# Side-chain edits at the interface of a nanobody and a DUF2642 protein

The target was a DUF2642 domain-containing protein from *Ammoniphilus*, of which the sequence studied may represent one domain.

Target sequence: MLAYKSFLDPLVKNHPTLTIHLKDKSVTGDLYNTSANQVVLLVHGGEYHFEVIPYSEIQHIDFRE

Starting nanobody (VHH, 124 residues): QVQLQESGGGLVQAGGSLRLSCTTSGRTSRLVALSWFRQAPGEEREFVGAINTRAGTTYYADSVKGRFTISRDNAKNTFYLQMNSLKTEDTAVYYCAAALRLAPLSIPENYDYWGQGTQVTVSS

Predicted structure:
């Protein structure tokens, strides 16, 4: 029914900051892109990098206010 | 912190239409999804449809696609389920629900707040 892609796709252009919770960790970054089976975040830190996260590993997603 | 109140349920003949309302109050700005579920006696709650509160996109269970429509009136803090071409199989208690976090929309356990439900009965 729901795919993470169908929910996130219309939001990609706004690059919202979100936190993706996985089984043992979380990743915070800006929504960069979505694909059929994974989401890509732009993670800011000492240097920028992309994190690629399969939807199958996602427990839930929080949006930053 | 969020209260949900359904209204608009009732008795309707098969082929008819009915519009349910869900009024939201409290701290609603952090909600990411608003949904309708339904439950017939002796059955588990079944996903009907949802609206993405951040983008306005809607999602529907296959059993109701083309017959039911979800819409929102932000000025009234209300979202609606317009049910057309009703069938006896649509008879159930209908619940609205709200989620603070994005997780699979069809799973009731992913919702943080629930209304009390409104009965819809479709007669043949």
């Amino acid at each position: 029914m729901l795919a993470y892609k169908s929910f996130l796709d219309p939001l990609v252009k706004n690059h919202p900051t979100l936190t993706i919770h996985l089984k043992d960790k979380s990743v915070t970054g800006d929504l960069y892109n979505t694909s059929a089976n994974q989401v890509v975040l732009l993670v800011h830190g000492g240097e920028y990098h992309f994190e690629v996260i399969p939807y199958s590993e996602i427990q839930h997603i929080d949006f930053r206010e | 912190q969020v209260q949900l109140q359904e209204s608009g349920g009732g008795l309707v003949q098969a082929g008819g239409s009915l519009r349910l309302s869900c009024t939201t109050s409290g701290r609603t700005s952090r909600l990411v999804a608003l949904s309708w579920f339904r439950q017939a006696p002796g059955e588990e709650r079944e996903f009907v449809g949802a609206i993405n509160t951040r983008a306005g996109t809607t999602y529907y269970a296959d059993s109701v696609k083309g017959r039911f429509t979800i819409s929102r009136d932000n000025a009234k803090n209300t979202f609606y389920l317009q049910m057309n071409s009703l069938k006896t199989e649509d008879t159930a208690v209908y619940y609205c629900a709200a989620a603070l976090r994005l997780a699979p929309l069809s799973i009731p356990e992913n919702y943080d707040y629930w209304g009390q439900g409104t009965q819809v009965t479709v007669s043949s």

The site comprised the target's N-terminal loop (Met1 to Ala3), a helical stretch (Tyr4 to Leu11) and a strand near the C-terminus (Gln59 to Phe63). Residues are numbered sequentially along each chain, without an antibody numbering scheme. All binding outcomes were computed from predicted structures, and nothing was measured.

In the starting model, the binder's CDR2 lay along the helix, while CDR3 spanned the loop, helix and strand. Each variant was built on the running best and compared with it.

## A33V

The predicted affinity improved with A33V. In the binder's CDR1, Ala33 had made no consistent contact, whereas Val33 rested against target Phe7, as did the neighbouring binder Val32. The two added methyl groups probably filled space beside the aromatic ring. The edit was carried forward.

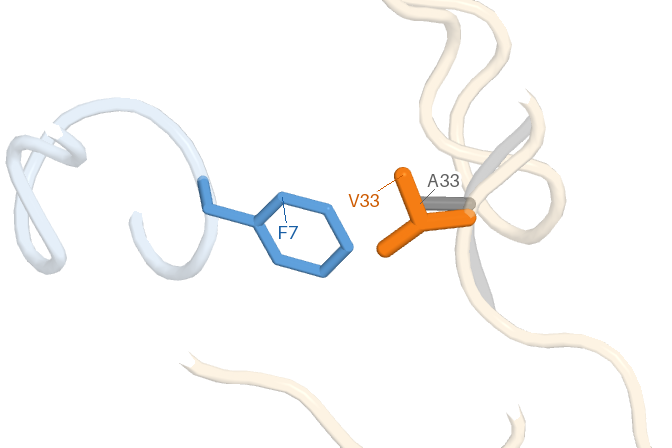
The A33V edit beside target Phe7, with the old side chain in gray, the new one in orange and the target in blue. Each close-up shows one of several predicted models, with close polar atoms joined by dashes; the description keeps to bonds found in a majority of the models.

## R54Y/Y59R

The binder was altered by R54Y/Y59R, and its modelled grip loosened greatly. In CDR2, Arg54 had lain against target Leu11 and Phe63, while Tyr59 had covered target Ser6 and Phe7 and hydrogen-bonded to the Ser6 backbone. The variant could not be placed reliably, and the two effects could not be separated. The pair was discarded.

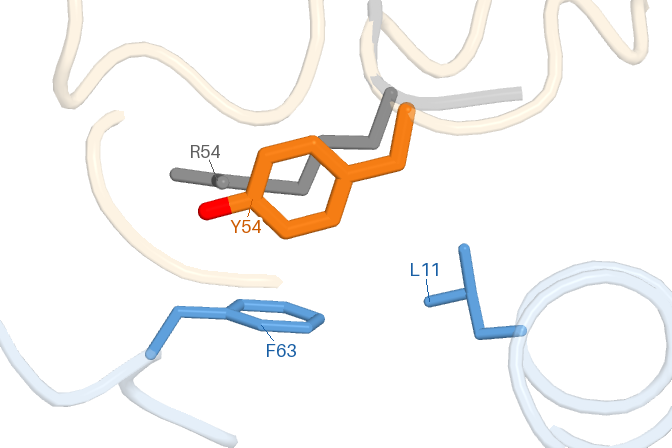
The R54Y edit with target Leu11 and Phe63.

## P104L/L105P

Predicted engagement of the target by the P104L/L105P variant waned sharply. In CDR3, Pro104 had only grazed target Leu2, Tyr4 and Gln59, and Leu105 had no regular partner. Such sparse contacts do not explain why no dependable complex emerged. Because proline restricts the backbone, moving it may have reshaped the loop. The running best stood.

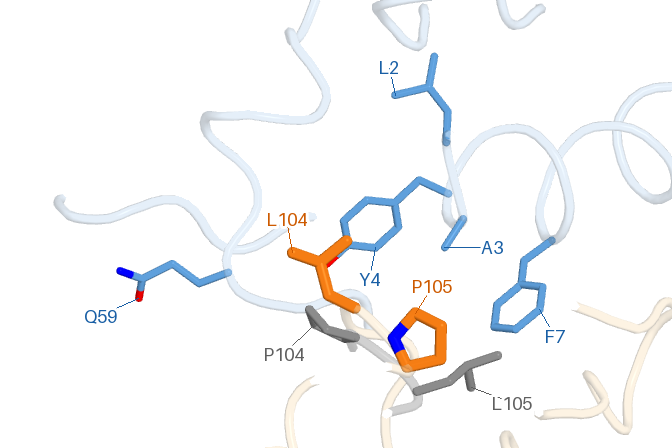
The P104L/L105P edits with target Leu2, Ala3, Tyr4, Phe7 and Gln59.

## Y59R

For Y59R alone, the computed binding verdict was strongly unfavorable. Binder Arg59 gave up the tyrosine's contacts with target Ser6, kept Phe7, reached Met1 and Ala3, and hydrogen-bonded to the Leu2 backbone. Target Phe7 also gained binder Leu105 as a neighbour and lost binder Val32. This exchange does not obviously explain the decline, although an uncompensated positive charge near the target's amino terminus may have been costly. The variant was set aside.

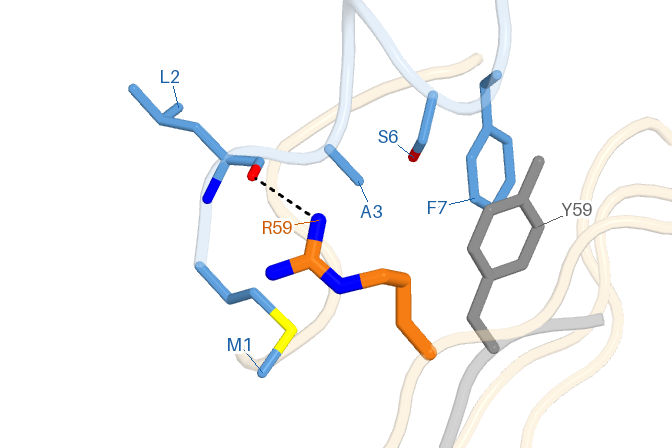
The Y59R edit with target Met1, Leu2, Ala3, Ser6 and Phe7.

## V33F/R101H

Expected affinity for V33F/R101H was severely compromised. Binder Val33 had adjoined target Phe7, and Arg101 in CDR3 had formed a hydrogen bond with target His60 and a salt bridge with Asp62. No trustworthy arrangement was obtained. Phenylalanine may have been too bulky, or the shorter, mostly neutral histidine a poor substitute for arginine. Neither edit was kept.

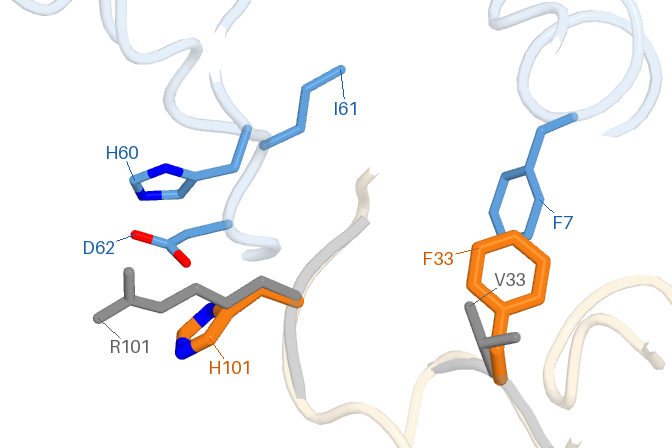
The V33F/R101H variant laid onto the earlier design's pose, with target Phe7, His60, Ile61 and Asp62.

## N52S/T57D

CDR2 was altered by N52S/T57D, which loosened the predicted grip. Binder Ser52 still met target Phe7 but lacked the asparagine's hydrogen bond to its backbone. Binder Asp57 brushed target Ser6 and Pro10, where threonine had brushed only Pro10. New contacts from binder Arg54 to target Phe7 and from binder Arg101 to target Asp62 did not compensate. A carboxylate beside a largely nonpolar surface was one plausible cost, and both edits were dropped.

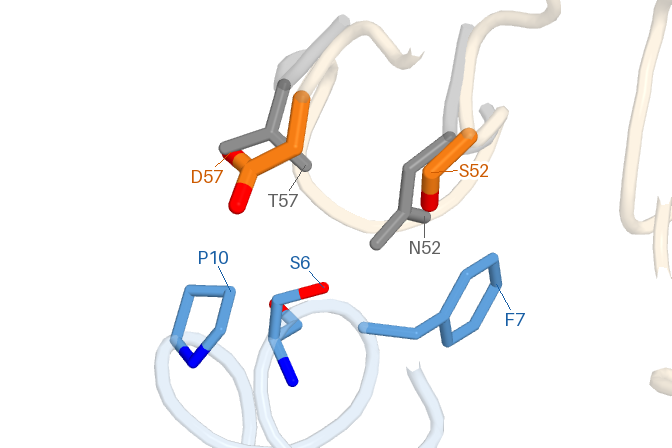
The N52S/T57D edits with target Ser6, Phe7 and Pro10.

## A55S

Modelled engagement by the A55S variant waned. Alanine and serine at this CDR2 position both sat against target Pro10, so the contacts alone gave no explanation. The hydroxyl may have been partly removed from water beside a ring that offers it no hydrogen bond. The binder retained Ala55.

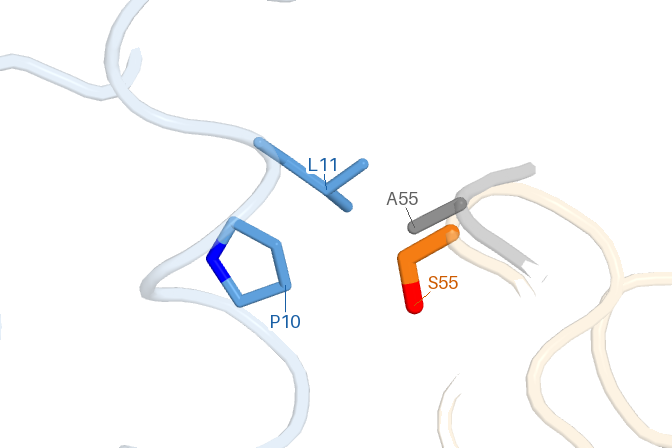
The A55S edit with target Pro10 and Leu11.

## Y59R/P104D

For Y59R/P104D, the predicted binding verdict was favorable. Binder Arg59 again reached target Met1, Ala3, Phe7 and the Leu2 backbone, this time also hydrogen-bonding to Ser6. Binder Asp104 replaced proline's glancing contacts with packing against target Met1 and Leu2 and a hydrogen bond to the Met1 backbone. Framework Phe47 met target Met1, and binder Thr57 engaged the target's Ser6 backbone and Phe7, although binder Val32 lost contact with Phe7.

Since Y59R alone had fared badly on the same background, P104D accounted for the reversal, perhaps by balancing positive charge near the amino terminus. Its value without Arg59 was not tested. Both edits entered the running best.

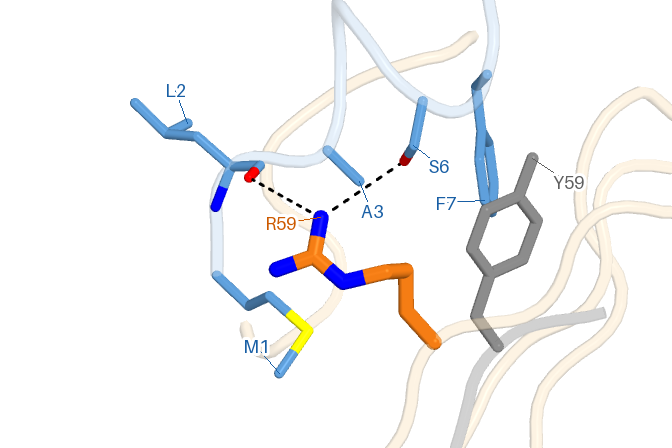
The Y59R edit of this pair with target Met1, Leu2, Ala3, Ser6 and Phe7.

## V32I/A55L

Computed affinity for V32I/A55L was heavily compromised. Binder Val32 had touched target Phe63, and binder Ala55 had fitted against target Pro10 and Leu11. Both replacements were hydrophobic but larger, so crowding at either position may explain why the complex could not be modelled with confidence. The pair was rejected.

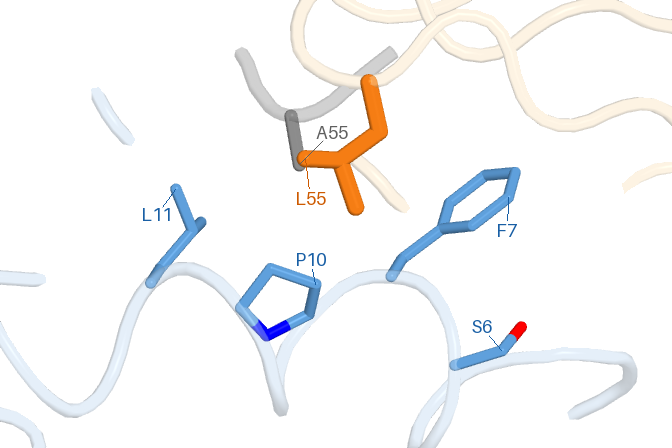
The A55L edit with target Ser6, Phe7, Pro10 and Leu11.

## R54E/L102I

The binder was altered by R54E/L102I, and its expected grip became far looser, with no reliable placement. Binder Arg54 had contacted target Leu11 and formed a salt bridge with Glu65, which glutamate would tend to repel. Leu102 in CDR3 had nestled among target Tyr4, Phe7, Leu8 and Ile61, its backbone hydrogen-bonded to that of Ile61. Isoleucine branches closer to the backbone and might have disturbed this fit. Either edit could have been responsible, and neither was retained.

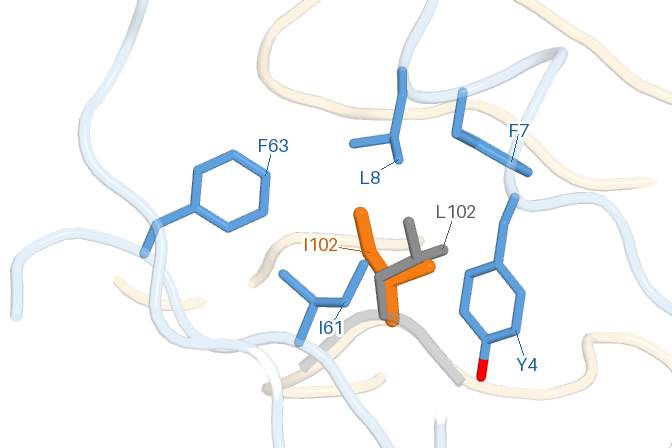
The L102I edit with target Tyr4, Phe7, Leu8, Ile61 and Phe63.

## A55Y/T58V

Predicted engagement by the A55Y/T58V variant fell steeply, leaving its orientation uncertain. In CDR2, Thr58 had only skimmed target Phe7, whereas Ala55 had sat directly against target Pro10 and Leu11. As with leucine, a lack of room at binder position 55 was plausible, although neither bulky replacement was tested alone. The running best was unchanged.

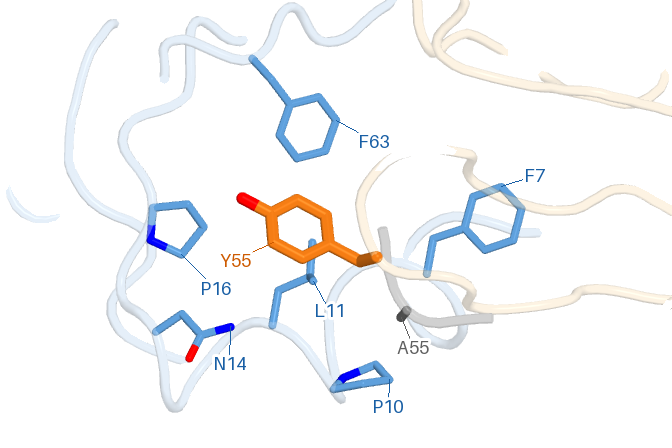
The A55Y edit with target Phe7, Pro10, Leu11, Asn14, Pro16 and Phe63.

## N52A/T57V

Modelled affinity for N52A/T57V improved. Binder Asn52 and Thr57 had hydrogen-bonded to the backbones of target Phe7 and Ser6, respectively. Both bonds disappeared, but each new side chain stayed against Phe7, and binder Val57 also packed against target Ser6. Nonpolar groups, which are cheaper to bury, may suit this helix face, an interpretation consistent with the poorer N52S/T57D result. The edits were carried forward together.

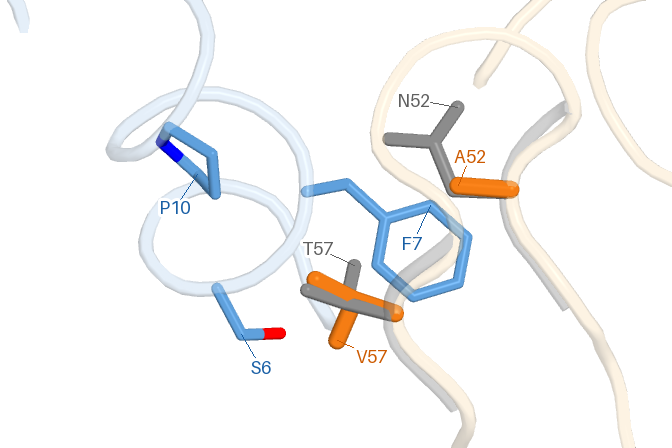
The N52A/T57V edits with target Ser6, Phe7 and Pro10.

## R101Y

CDR3 was altered by R101Y, and the predicted grip stayed much as it was. By this stage, binder Arg101 lay against target His60 and Asp62 without its earlier salt bridge. Tyrosine kept both partners, added target Ile61 and hydrogen-bonded to Arg64, while binder Leu102 reached target Phe63. The extra contacts brought no clear benefit, and the edit was not adopted.

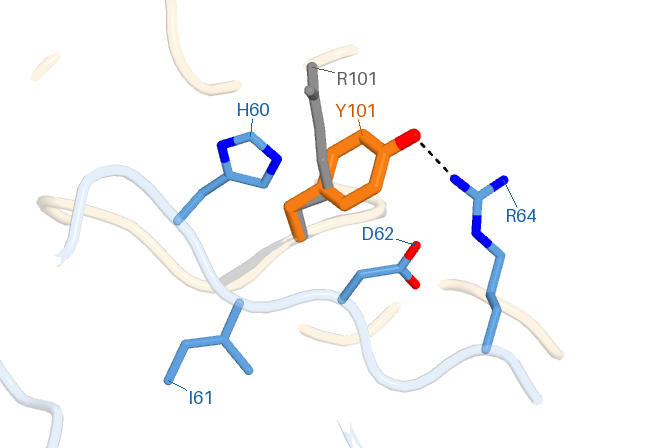
The R101Y edit with target His60, Ile61, Asp62 and Arg64.

## V57K/R59Y

Computed engagement by the V57K/R59Y variant waned drastically, and no credible complex formed. Lysine placed a long, charged side chain where binder Val57 had covered target Ser6 and Phe7. Restoring tyrosine removed binder Arg59, which had held the target's N-terminal loop and may have complemented binder Asp104. The contributions remained unresolved, and both edits were discarded.

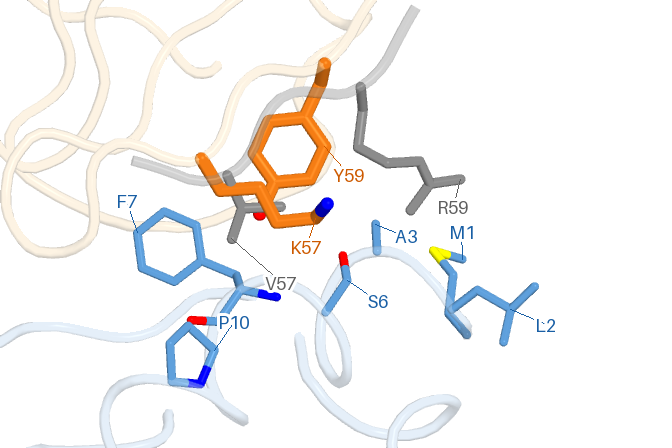
The V57K/R59Y edits with target Met1, Leu2, Ala3, Ser6, Phe7 and Pro10.

## L102T/D104N

For L102T/D104N, the modelled binding verdict was highly unfavorable, with no well-defined docking position. The smaller, more polar threonine probably could not replace binder Leu102 among target Tyr4, Phe7, Leu8 and Ile61. Asparagine preserved the shape of binder Asp104 but removed its charge beside target Met1 and Leu2. Either loss might have sufficed, so the cause remained open. The running best was retained.

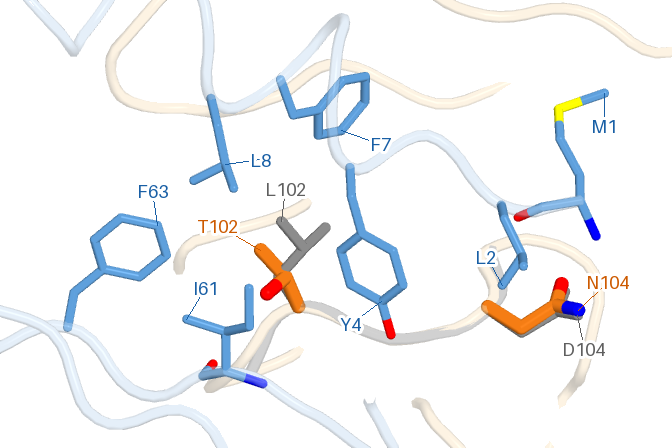
The L102T/D104N variant laid onto the earlier design's pose, with target Met1, Leu2, Tyr4, Phe7, Leu8, Ile61 and Phe63.

## R54Y/R101L

Predicted affinity for R54Y/R101L improved. Binder Tyr54 kept the arginine's contacts with target Leu11 and Phe63, but hydrogen-bonded to the target backbone at Phe7 instead of Arg64. Binder Leu101 preserved the packing against target His60 and Asp62. Binder Val57, Leu102 and Ser106 gained target Pro10, Phe63 and Met1, respectively, while binder Arg59 lost its bond to target Ser6.

Uncharged side chains may have covered these surfaces with less cost in lost hydration, though neither edit could be credited alone. The earlier R54Y/Y59R decline may thus have reflected Arg59 without Asp104 in the binder. Both new edits were kept.

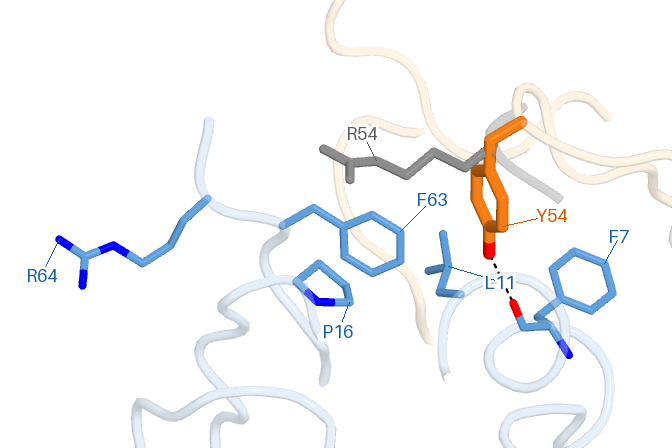
The R54Y edit with target Phe7, Leu11, Pro16, Phe63 and Arg64.

## A103N

The binder was altered by A103N, and its computed grip loosened greatly. Asn103 in CDR3 retained the alanine's contact with target His60 and added a hydrogen bond to the target's Gln59 backbone, but binder Leu102 lost contact with target Leu8. The larger side chain may have shifted its neighbour within the hydrophobic cluster, outweighing the new bond. The edit was rejected.

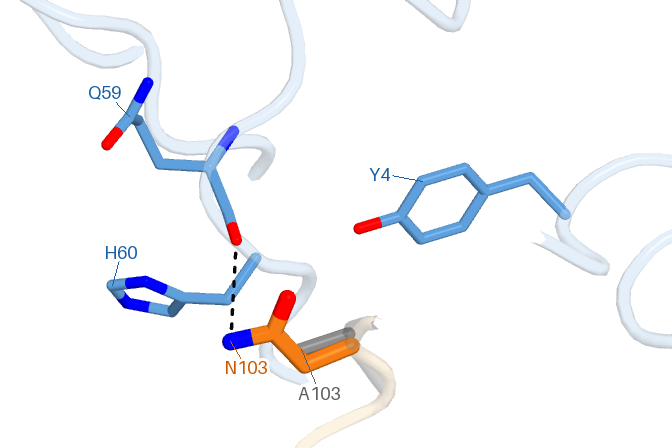
The A103N edit with target Tyr4, Gln59 and His60.

## The resulting design and the target's preferences

The best design overall carried A33V/N52A/R54Y/T57V/Y59R/R101L/P104D. It was predicted to bind far better than the starting nanobody, and its interface was modelled with confidence.

Final sequence: QVQLQESGGGLVQAGGSLRLSCTTSGRTSRLVVLSWFRQAPGEEREFVGAIATYAGVTRYADSVKGRFTISRDNAKNTFYLQMNSLKTEDTAVYYCAAALLLADLSIPENYDYWGQGTQVTVSS

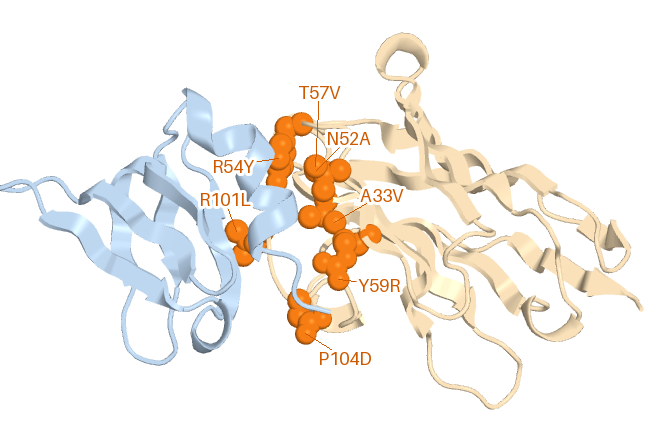
The final complex, with the target in pale blue, the binder in pale orange and side chains that differ from the start as orange spheres.

The predictions favored a largely nonpolar enclosure around target Phe7 and Pro10, formed by binder Val33, Ala52, Ala55 and Val57, with Tyr54 covering target Leu11 and Phe63. Binder Leu102 joined the target's helix to its strand through side-chain packing and a backbone hydrogen bond. Binder position 101 was more permissive, accommodating arginine, tyrosine or, alongside Tyr54, leucine. At the target's N-terminal loop, the models favored binder Arg59 together with Asp104, both hydrogen-bonded to the target backbone and supported by binder Phe47, Leu105 and Ser106.

In the binder, the predictions disfavored serine at 55, asparagine at 103 and Arg59 without Asp104. Paired edits also argued, less decisively, against added bulk at 32 or 55, an aromatic ring at 33, charge at 57, proline at 105 and replacement of Leu102. Overall, they favored closely fitting nonpolar side chains on the helix and complementary charged residues at the amino terminus over simply adding hydrogen bonds.